# Fitting a minibinder to a YopX domain

How does a small protein grip a surface where greasy side chains sit among polar ones? It has to cover phenylalanine, leucine and methionine without stranding the neighboring amides, hydroxyls and carboxylates, which give up water when buried. That is the problem posed by a patch of strands and loops on the YopX protein domain-containing protein of Ligilactobacillus salivarius.

The target sequence is: MEEYGTLHAEPIKVGKYKGHKYFVNMNQFLCLNGYAEIPENWKDGEEDYIDVHGGVTFKGYLMNGEDKVRVIGFDTMHAGDSSAYWNLSRVEIECKHLIDGIIEVMEEDNKETEEE

The starting binder, a helical miniprotein of 80 residues, is: QYYDPSLNPPPSAEAFLAEFNRRLAEAVEDISKFASPASVAEFVRRIREAARKFVEAGLKGLEEFFRLVSRIFREFIAEN

The predicted pose of the binder on its target:
């Protein structure tokens, strides 16, 4: 599976929600974007089912210190977005919504395996 | 994907500065709600200095610029 890239900047914020780490980075346009860790065995394409702001727009890795973490993420650079609205607090809340979506996908996968 | 700075470099200094300055004004609007004018002014100074160096380098070192911007904001949040 081809990875889309690796974010080398240190996260602005690292948090944890329901046992999953999330990260907030600021890009070169001062836009705050959010990411959440996924397992290495994540099935390609499952991120398409996750309801998060603007949809999942990143799949790859980020560096948290020396740790290379596999993540999916969303951005706040869509039409109508602003850095005044998508501040750190709001991006963190949306990271938690992303994690809820990740957990739901993982639970659906386990349910399908158990039923088979 | 579109988010990775190395995959979406700015096409010109003019295009970069137009978007950068707009986003800076928006970020300042937010941080002014909880940080002192002195802290905001220093943040703006550091961010603009970083952007100037990036432009003077011919938009080279995008990853280094990205890391510097992130560090400046992280330090600002820690102080406020």

Every structure and outcome here is a model's prediction, untested by experiment. Each design is compared with the incumbent, the best variant up to that point, and swaps always refer to binder positions.

## 1. F16E

Q: Would you expect F16E to loosen this binder's hold on the target?

A: Yes, the predicted hold loosens. In the incumbent, Phe16 on helix 1 rests against the target's Phe29. The variant cannot be placed reliably on the target, so its contacts are unknown, but a charged glutamate is presumably a poor partner for that ring. Phe16 stays.

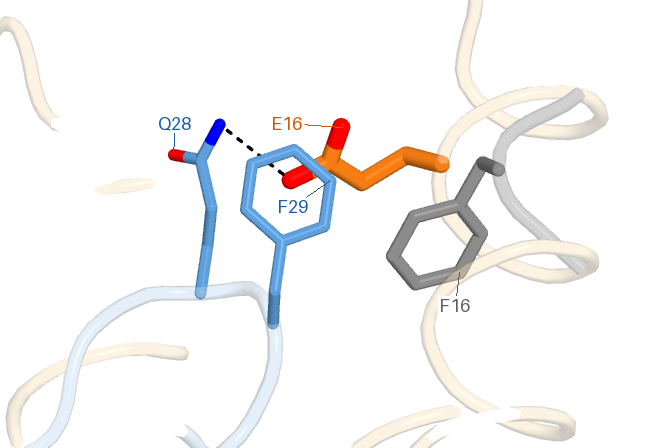
F16E is shown beside target Gln28 and Phe29, with the old side chain gray, the new one orange and target residues blue. In every panel, a dashed line is a polar contact in that particular model; the text goes by what most predictions agree on, which may be fewer bonds.

## 2. L24F

Q: Hypothetically, would L24F make this binder worse at binding the target or better?

A: Worse, by prediction. Leu24 on helix 1 meets the target's Leu30, as do the binder's Phe20 and Ile47. No trustworthy structure emerges for the new complex. Phenylalanine is still hydrophobic, so the likely trouble is fitting a larger, rigid ring into that shared space. Leucine is kept.

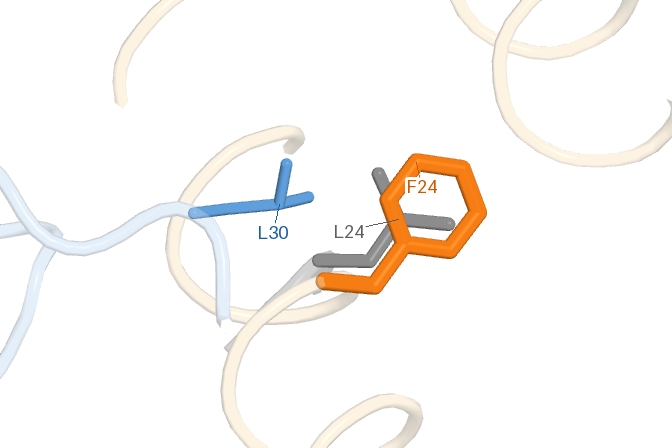
L24F is shown beside target Leu30.

## 3. Y3T and F73L

Q: Is the variant with Y3T and F73L predicted to be the better binder here?

A: No, it is predicted comparable, and the incumbent stands. Tyr3, in the binder's opening loop, touches target Asn27, while Phe73 on helix 3 covers target Ile12, Met26 and Leu32. Leucine may preserve enough greasy surface for that patch, though the variant's placement is uncertain and either swap could mask the other.

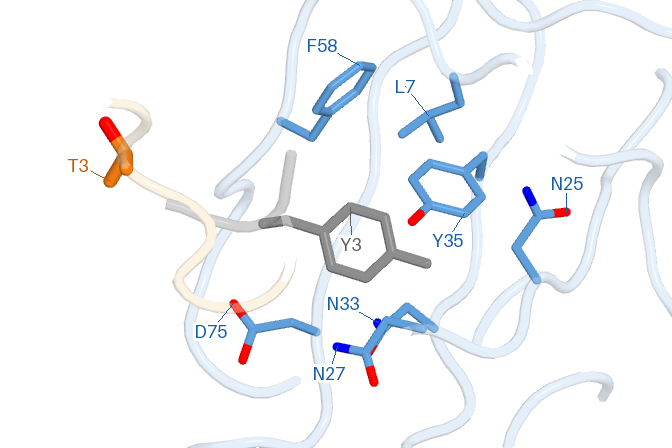
Y3T is overlaid on the earlier pose, near target Asn27, Tyr35 and Phe58.

## 4. Y3F and R74D

Q: Are Y3F and R74D together likely to strengthen binding?

A: No, they are expected to weaken it, and neither is kept. The loop's Tyr3, against target Asn27, loses its hydroxyl. Arg74 on helix 3, which forms a salt bridge with target Glu10, becomes an acid. Repulsion is a plausible cost, but the complex is not modelled with confidence and the swaps cannot be judged separately.

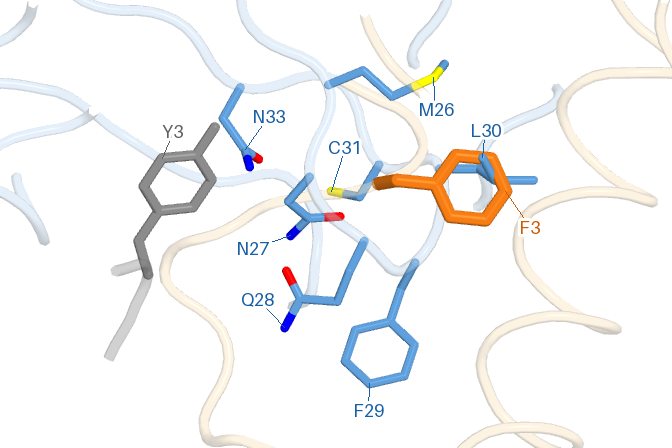
Y3F is overlaid on the earlier pose, near target Asn27, Gln28 and Phe29.

## 5. F20Y and R23N

Q: Would F20Y with R23N be a step backward for this binder?

A: Yes, predicted binding worsens. On helix 1, Phe20 lies against target Leu30, while Arg23 leans on target Phe29 and hydrogen-bonds to Ser83 and the Thr76 backbone. The new contacts are unresolved. A hydroxyl beside leucine or a shortened reach at position 23 could each hurt, and the incumbent remains.

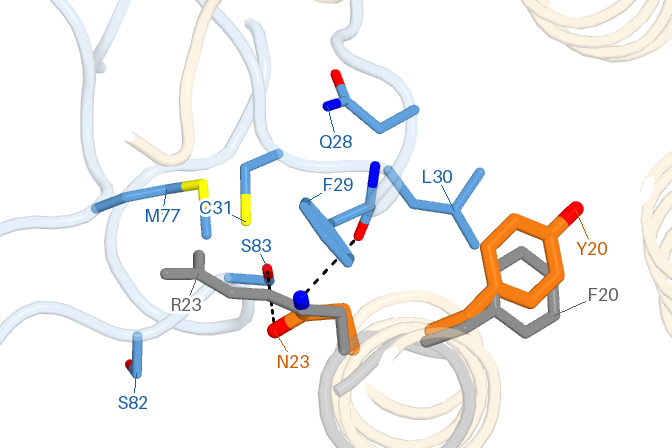
F20Y and R23N are shown with target Phe29, Leu30, Met77 and Ser83.

## 6. E26N and R74W

Q: Suppose someone swapped in E26N and R74W. Would that be an upgrade for binding?

A: No, it is a computed downgrade, and both are dropped. Glu26 on helix 1 lies along target Ser82 and Ser83, hydrogen-bonding to the latter's backbone. Asparagine may be too short for that job, and tryptophan cannot replace the salt bridge from binder Arg74 to target Glu10. Without a dependable pose, both explanations remain open.

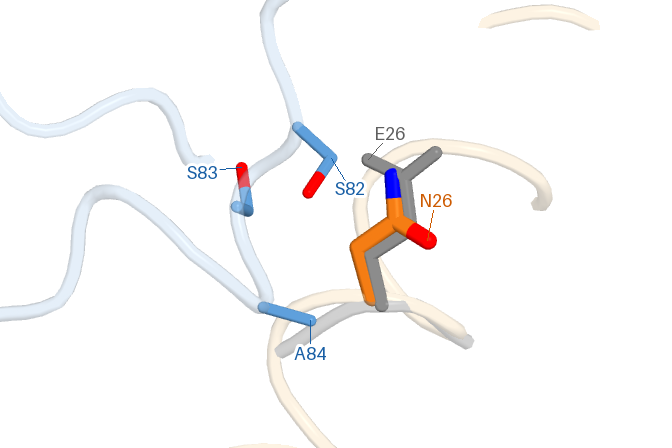
E26N is overlaid on the earlier pose, beside target Ser82, Ser83 and Ala84.

## 7. Q1I and F73E

Q: Would you expect Q1I with F73E to loosen the binder's hold?

A: Yes, the modelled hold loosens, so the incumbent stays. Gln1, at the binder's tip, only grazes target Tyr4, Thr57 and Phe58, whereas Phe73 sits on the target's Ile12, Met26 and Leu32. Burying a carboxylate there would probably be costly, although this paired design has no reliable pose and isolates neither swap.

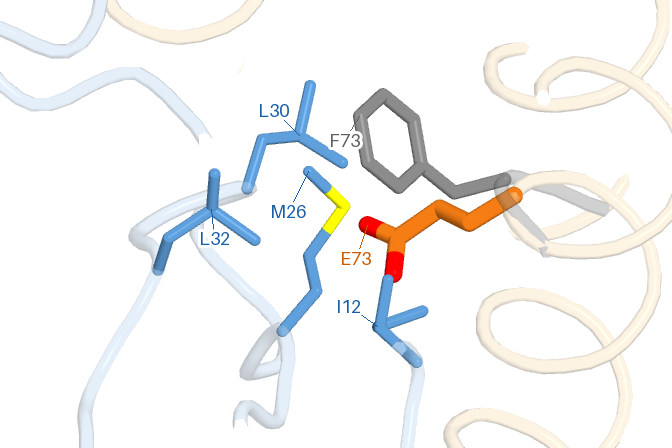
F73E is overlaid on the earlier pose, among target Ile12, Met26, Leu30 and Leu32.

## 8. F20Y and R23S

Q: Hypothetically, would F20Y with R23S make binding worse or better?

A: Worse, the model predicts, and neither swap survives. Serine is far shorter than the binder's Arg23 and seems unlikely to span target Phe29, Thr76 and Ser83. Tyrosine again adds a hydroxyl to the ring facing target Leu30. The bound arrangement is unclear, as is each swap's share of the loss.

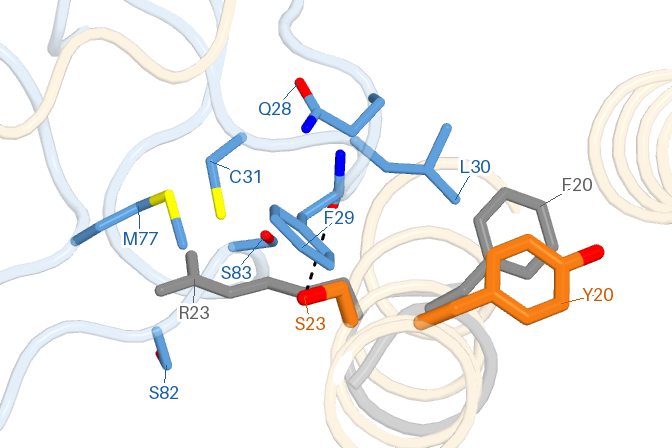
F20Y and R23S are shown with target Phe29, Leu30, Met77 and Ser83.

## 9. R23Q

Q: Is the R23Q variant predicted to be the better binder?

A: No, it is predicted worse. Here position 23 changes alone, so the loss belongs to it. Glutamine can donate hydrogen bonds, but lacks arginine's length, charge and broad guanidinium group. Although its contacts cannot be assigned, it probably fails to cover target Phe29 while also reaching Thr76 and Ser83. The binder keeps Arg23.

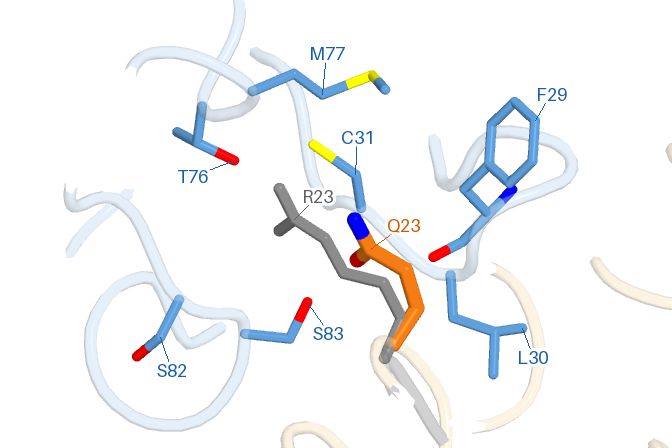
R23Q is overlaid on the earlier pose, near target Phe29, Thr76 and Ser83.

## 10. F73N

Q: Is F73N likely to strengthen binding?

A: No, it is predicted to weaken it. This lone swap on helix 3 puts a small polar amide in place of the ring covering target Ile12, Met26 and Leu32. The model does not settle on a pose, but the natural inference is that this patch needs a nonpolar partner. Phe73 remains.

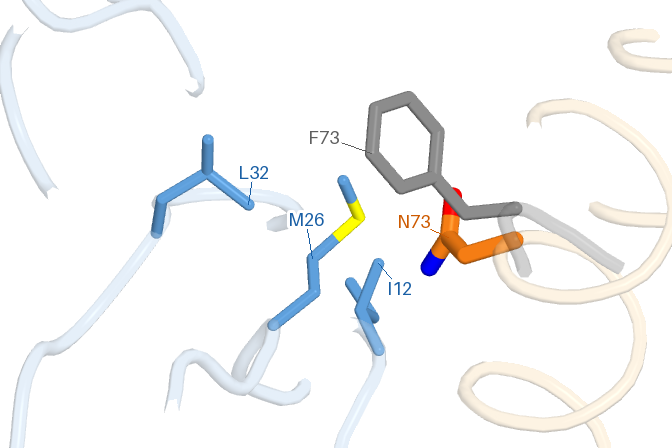
F73N is shown with target Ile12, Met26 and Leu32.

## 11. F65L and F73R

Q: Would F65L with F73R be a step backward?

A: Yes, computed binding worsens, leaving the incumbent in place. Phe65 on helix 3 presses against target Gln28, and leucine offers less surface. Arginine at binder position 73 brings charge to the spot facing the target's hydrophobic patch. Either could be responsible, and the variant's contacts are too uncertain to decide.

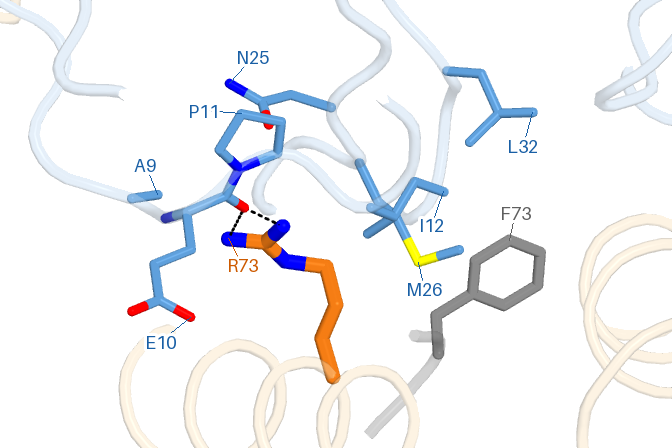
F73R is shown with target Glu10, Ile12, Met26 and Leu32.

## 12. Y3A and V69L

Q: Suppose someone swapped in Y3A and V69L. Would that be an upgrade?

A: Yes, a large predicted upgrade, and this design becomes the incumbent. On helix 3, Val69 touches target Met26, whereas Leu69 reaches target Gln28 and Leu30. In the opening loop, Tyr3 against target Asn27 gives way to an alanine that just brushes Thr57.

The neighboring contacts change too. Binder Asp4 gains a backbone-to-backbone hydrogen bond with target Thr57, and binder Ser6 settles against target Asn27 and makes a backbone hydrogen bond to Gln28. Binder Phe73 loses touch with target Leu32. Perhaps removing the bulky ring lets the loop lie closer while the longer leucine fills a gap, but the credit belongs to the pair.

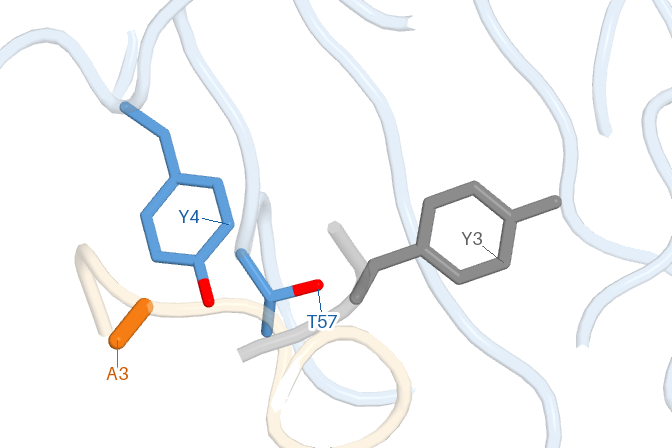
Y3A is shown near target Tyr4 and Thr57, with the old binder overlaid on the new pose.

## 13. F66I

Q: Would you expect F66I to loosen this binder's hold?

A: No, the predicted hold tightens greatly. Ile66 on helix 3 meets the same target residues as the incumbent's Phe66: Ala9, Asn27 and Gln28. Farther along the helix, Phe73 regains target Leu32. A smaller side chain may let the helix seat better, though the contacts hardly explain so large a gain. F66I joins Y3A and V69L in the incumbent.

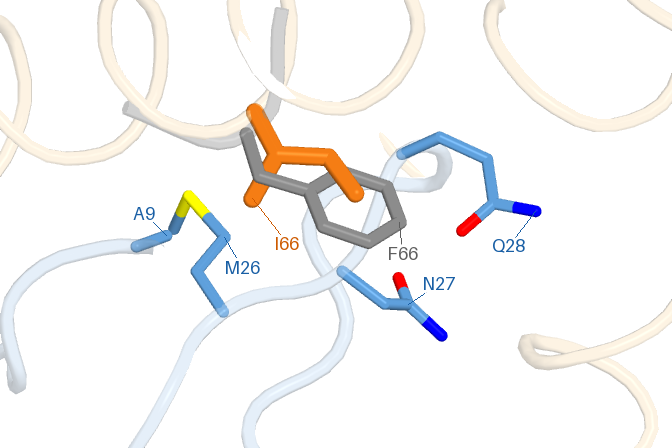
F66I is shown with target Ala9, Met26, Asn27 and Gln28.

## 14. F16T and E26Q

Q: Hypothetically, would F16T with E26Q make this binder worse or better?

A: Far worse, in the prediction, and neither is kept. On helix 1, Phe16 now touches target Gln28 and Phe29, but Thr16 reaches only Phe29. Gln26 preserves glutamate's contacts with target Ser82 and Ser83, including the hydrogen bond.

In the binder's loop, Ala3 leaves target Thr57 and Ser6 loses target Asn27 and Gln28, although Asp4 gains a hydrogen bond to target Tyr35. Losing the ring is a plausible cause, consistent with F16E, but this pair does not isolate it.

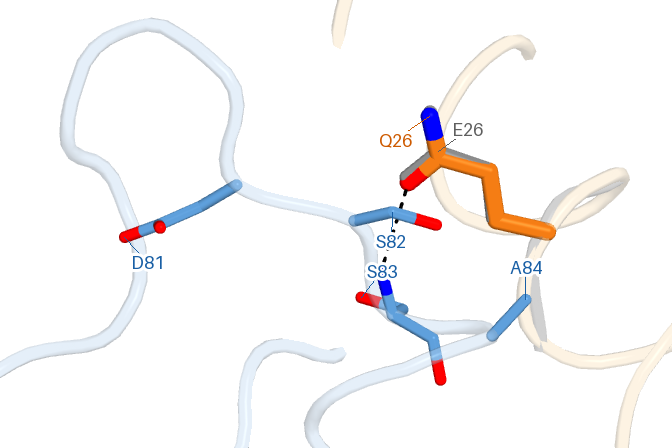
E26Q is shown with target Asp81, Ser82, Ser83 and Ala84.

## 15. E26Q and F73W

Q: Is the variant with E26Q and F73W predicted to be the better binder?

A: No, it is predicted comparable, so the incumbent stands. Binder Gln26 again holds the target's Ser83 backbone. Trp73 covers target Ile12 and Met26 but misses Leu32. Binder Phe20 picks up target Phe29 and binder Glu63 bonds to the target's Ala9 backbone, while binder Arg74 loses its bond to the target's Glu10 backbone. These changes may cancel. The result also suggests that E26Q is tolerable, deepening the suspicion on F16T.

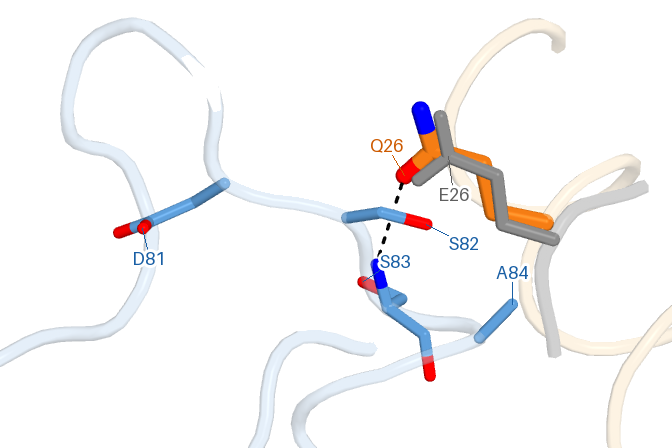
E26Q is shown beside the target loop from Asp81 to Ala84.

## 16. E19I

Q: Is E19I likely to strengthen binding?

A: No, it is expected to be neutral. Glutamate and isoleucine at this helix 1 position both rest on target Phe29. Binder Phe20 gains contact with that ring, while binder Arg23 trades target Phe29 and Met77 for Ser82. The greasier side chain seems merely to redistribute the packing, and Glu19 stays.

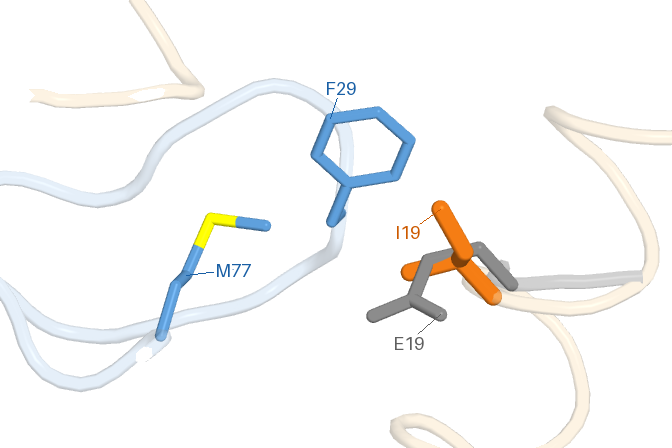
E19I is shown with target Phe29 and Met77.

## 17. R67W

Q: Would R67W be a step backward for this binder?

A: No, the prediction is more like standing still. Arg67 on helix 3 touches target Ala9 and hydrogen-bonds to the His8 backbone, whereas tryptophan only skims target Glu10. Binder Arg74 also loses its bond to the Glu10 backbone. These lost contacts do not explain a tie; perhaps water replaces them cheaply. The incumbent is unchanged.

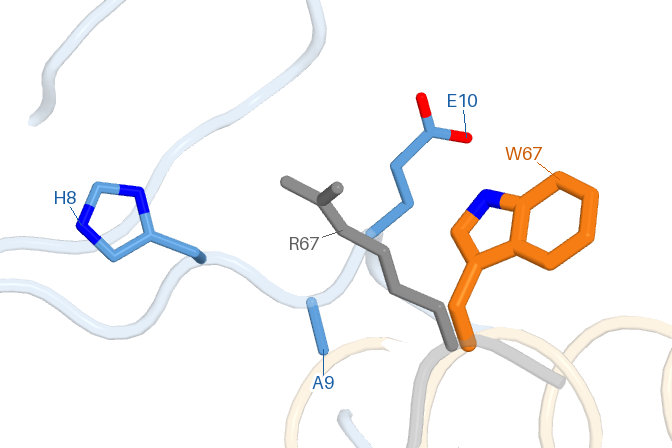
R67W is shown with target His8, Ala9 and Glu10.

## 18. D4S and D30V

Q: Suppose someone swapped in D4S and D30V. Would that be an upgrade?

A: No, it is a predicted downgrade, and both are discarded. The loop's Asp4 lies against target Thr57 and the like-charged Asp75. Serine removes that pairing of charges and touches target Phe58 instead. On helix 1, Val30 keeps target Ala84 but gives up aspartate's packing and hydrogen bond with Asn87.

Binder Ala3, Ser6 and Phe16 also lose their packing against target Thr57, Asn27 and Gln28, respectively. Any relief from repulsion is apparently outweighed, though neither swap can be blamed alone.

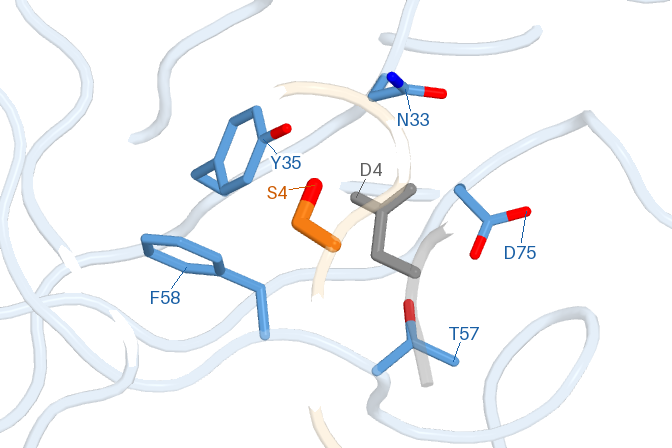
D4S is shown with target Tyr35, Thr57, Phe58 and Asp75.

## 19. L7I and E26N

Q: Would you expect L7I with E26N to loosen the binder's hold?

A: Yes, the computed hold loosens, and the incumbent remains. Leu7 in the binder's loop spans target Tyr4 and Phe58, while isoleucine touches only Tyr4. Binder Asn26 still meets target Ser83 but loses Ser82 and the backbone hydrogen bond.

Elsewhere, binder Asp4 shifts from target Asp75 to Phe58, and binder Ser6 and Arg74 lose hydrogen bonds to target Gln28 and Glu10, respectively. Both new side chains may lack the necessary reach, but their effects are not separated.

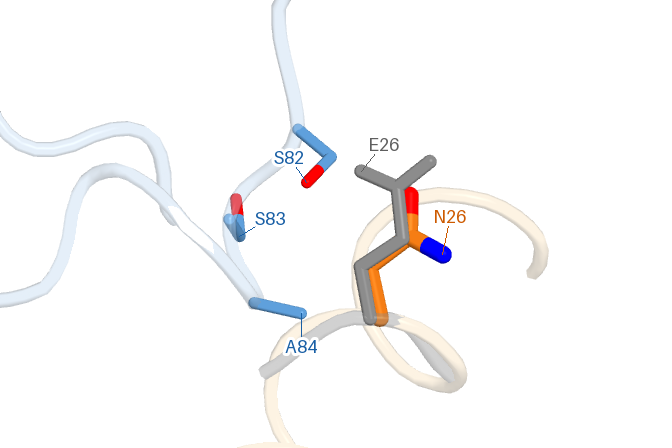
E26N is shown with target Ser82, Ser83 and Ala84.

## What this target wants from a binder

The best design overall is design 13, which carries Y3A, F66I and V69L. It is predicted to bind far better than the start, and its interface is modelled with confidence.

Its sequence is: QYADPSLNPPPSAEAFLAEFNRRLAEAVEDISKFASPASVAEFVRRIREAARKFVEAGLKGLEEFIRLLSRIFREFIAEN

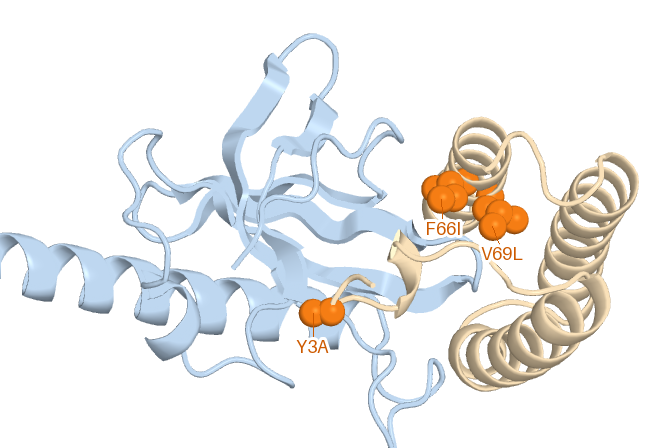
The whole final complex is shown with the target pale blue, the binder pale orange and the side chains that differ from the start as orange spheres.

The predictions favor a hydrophobic face fitted around the target's stretch from Met26 to Leu32. On helix 1, that means the Phe16 ring against target Gln28 and Phe29, Phe20 and Leu24 against target Leu30, and the long Arg23, which in this design lies across target Phe29, Cys31 and Met77. On helix 3, they favor a compact isoleucine at 66 and a sizeable nonpolar side chain at 73, over target Ile12, Met26 and Leu32. Leucine at 69 and a small residue at 3 are favored as a pair, with the opening loop making backbone hydrogen bonds to the target.

Around the polar edge, the evidence comes mostly from paired swaps and is less certain. It favors glutamate or glutamine at binder position 26, long enough to bond to the target's Ser83 backbone, and keeping the binder's Asp4, Leu7, Asp30 and Arg74. Binder positions 19 and 67 each accept a hydrophobic replacement with no predicted gain.

The predictions argue against polar or charged residues at binder positions 16 and 73, and against shortening Arg23. They also discourage adding bulk for its own sake: at both 24 and 66, an aliphatic side chain is predicted to bind better than phenylalanine.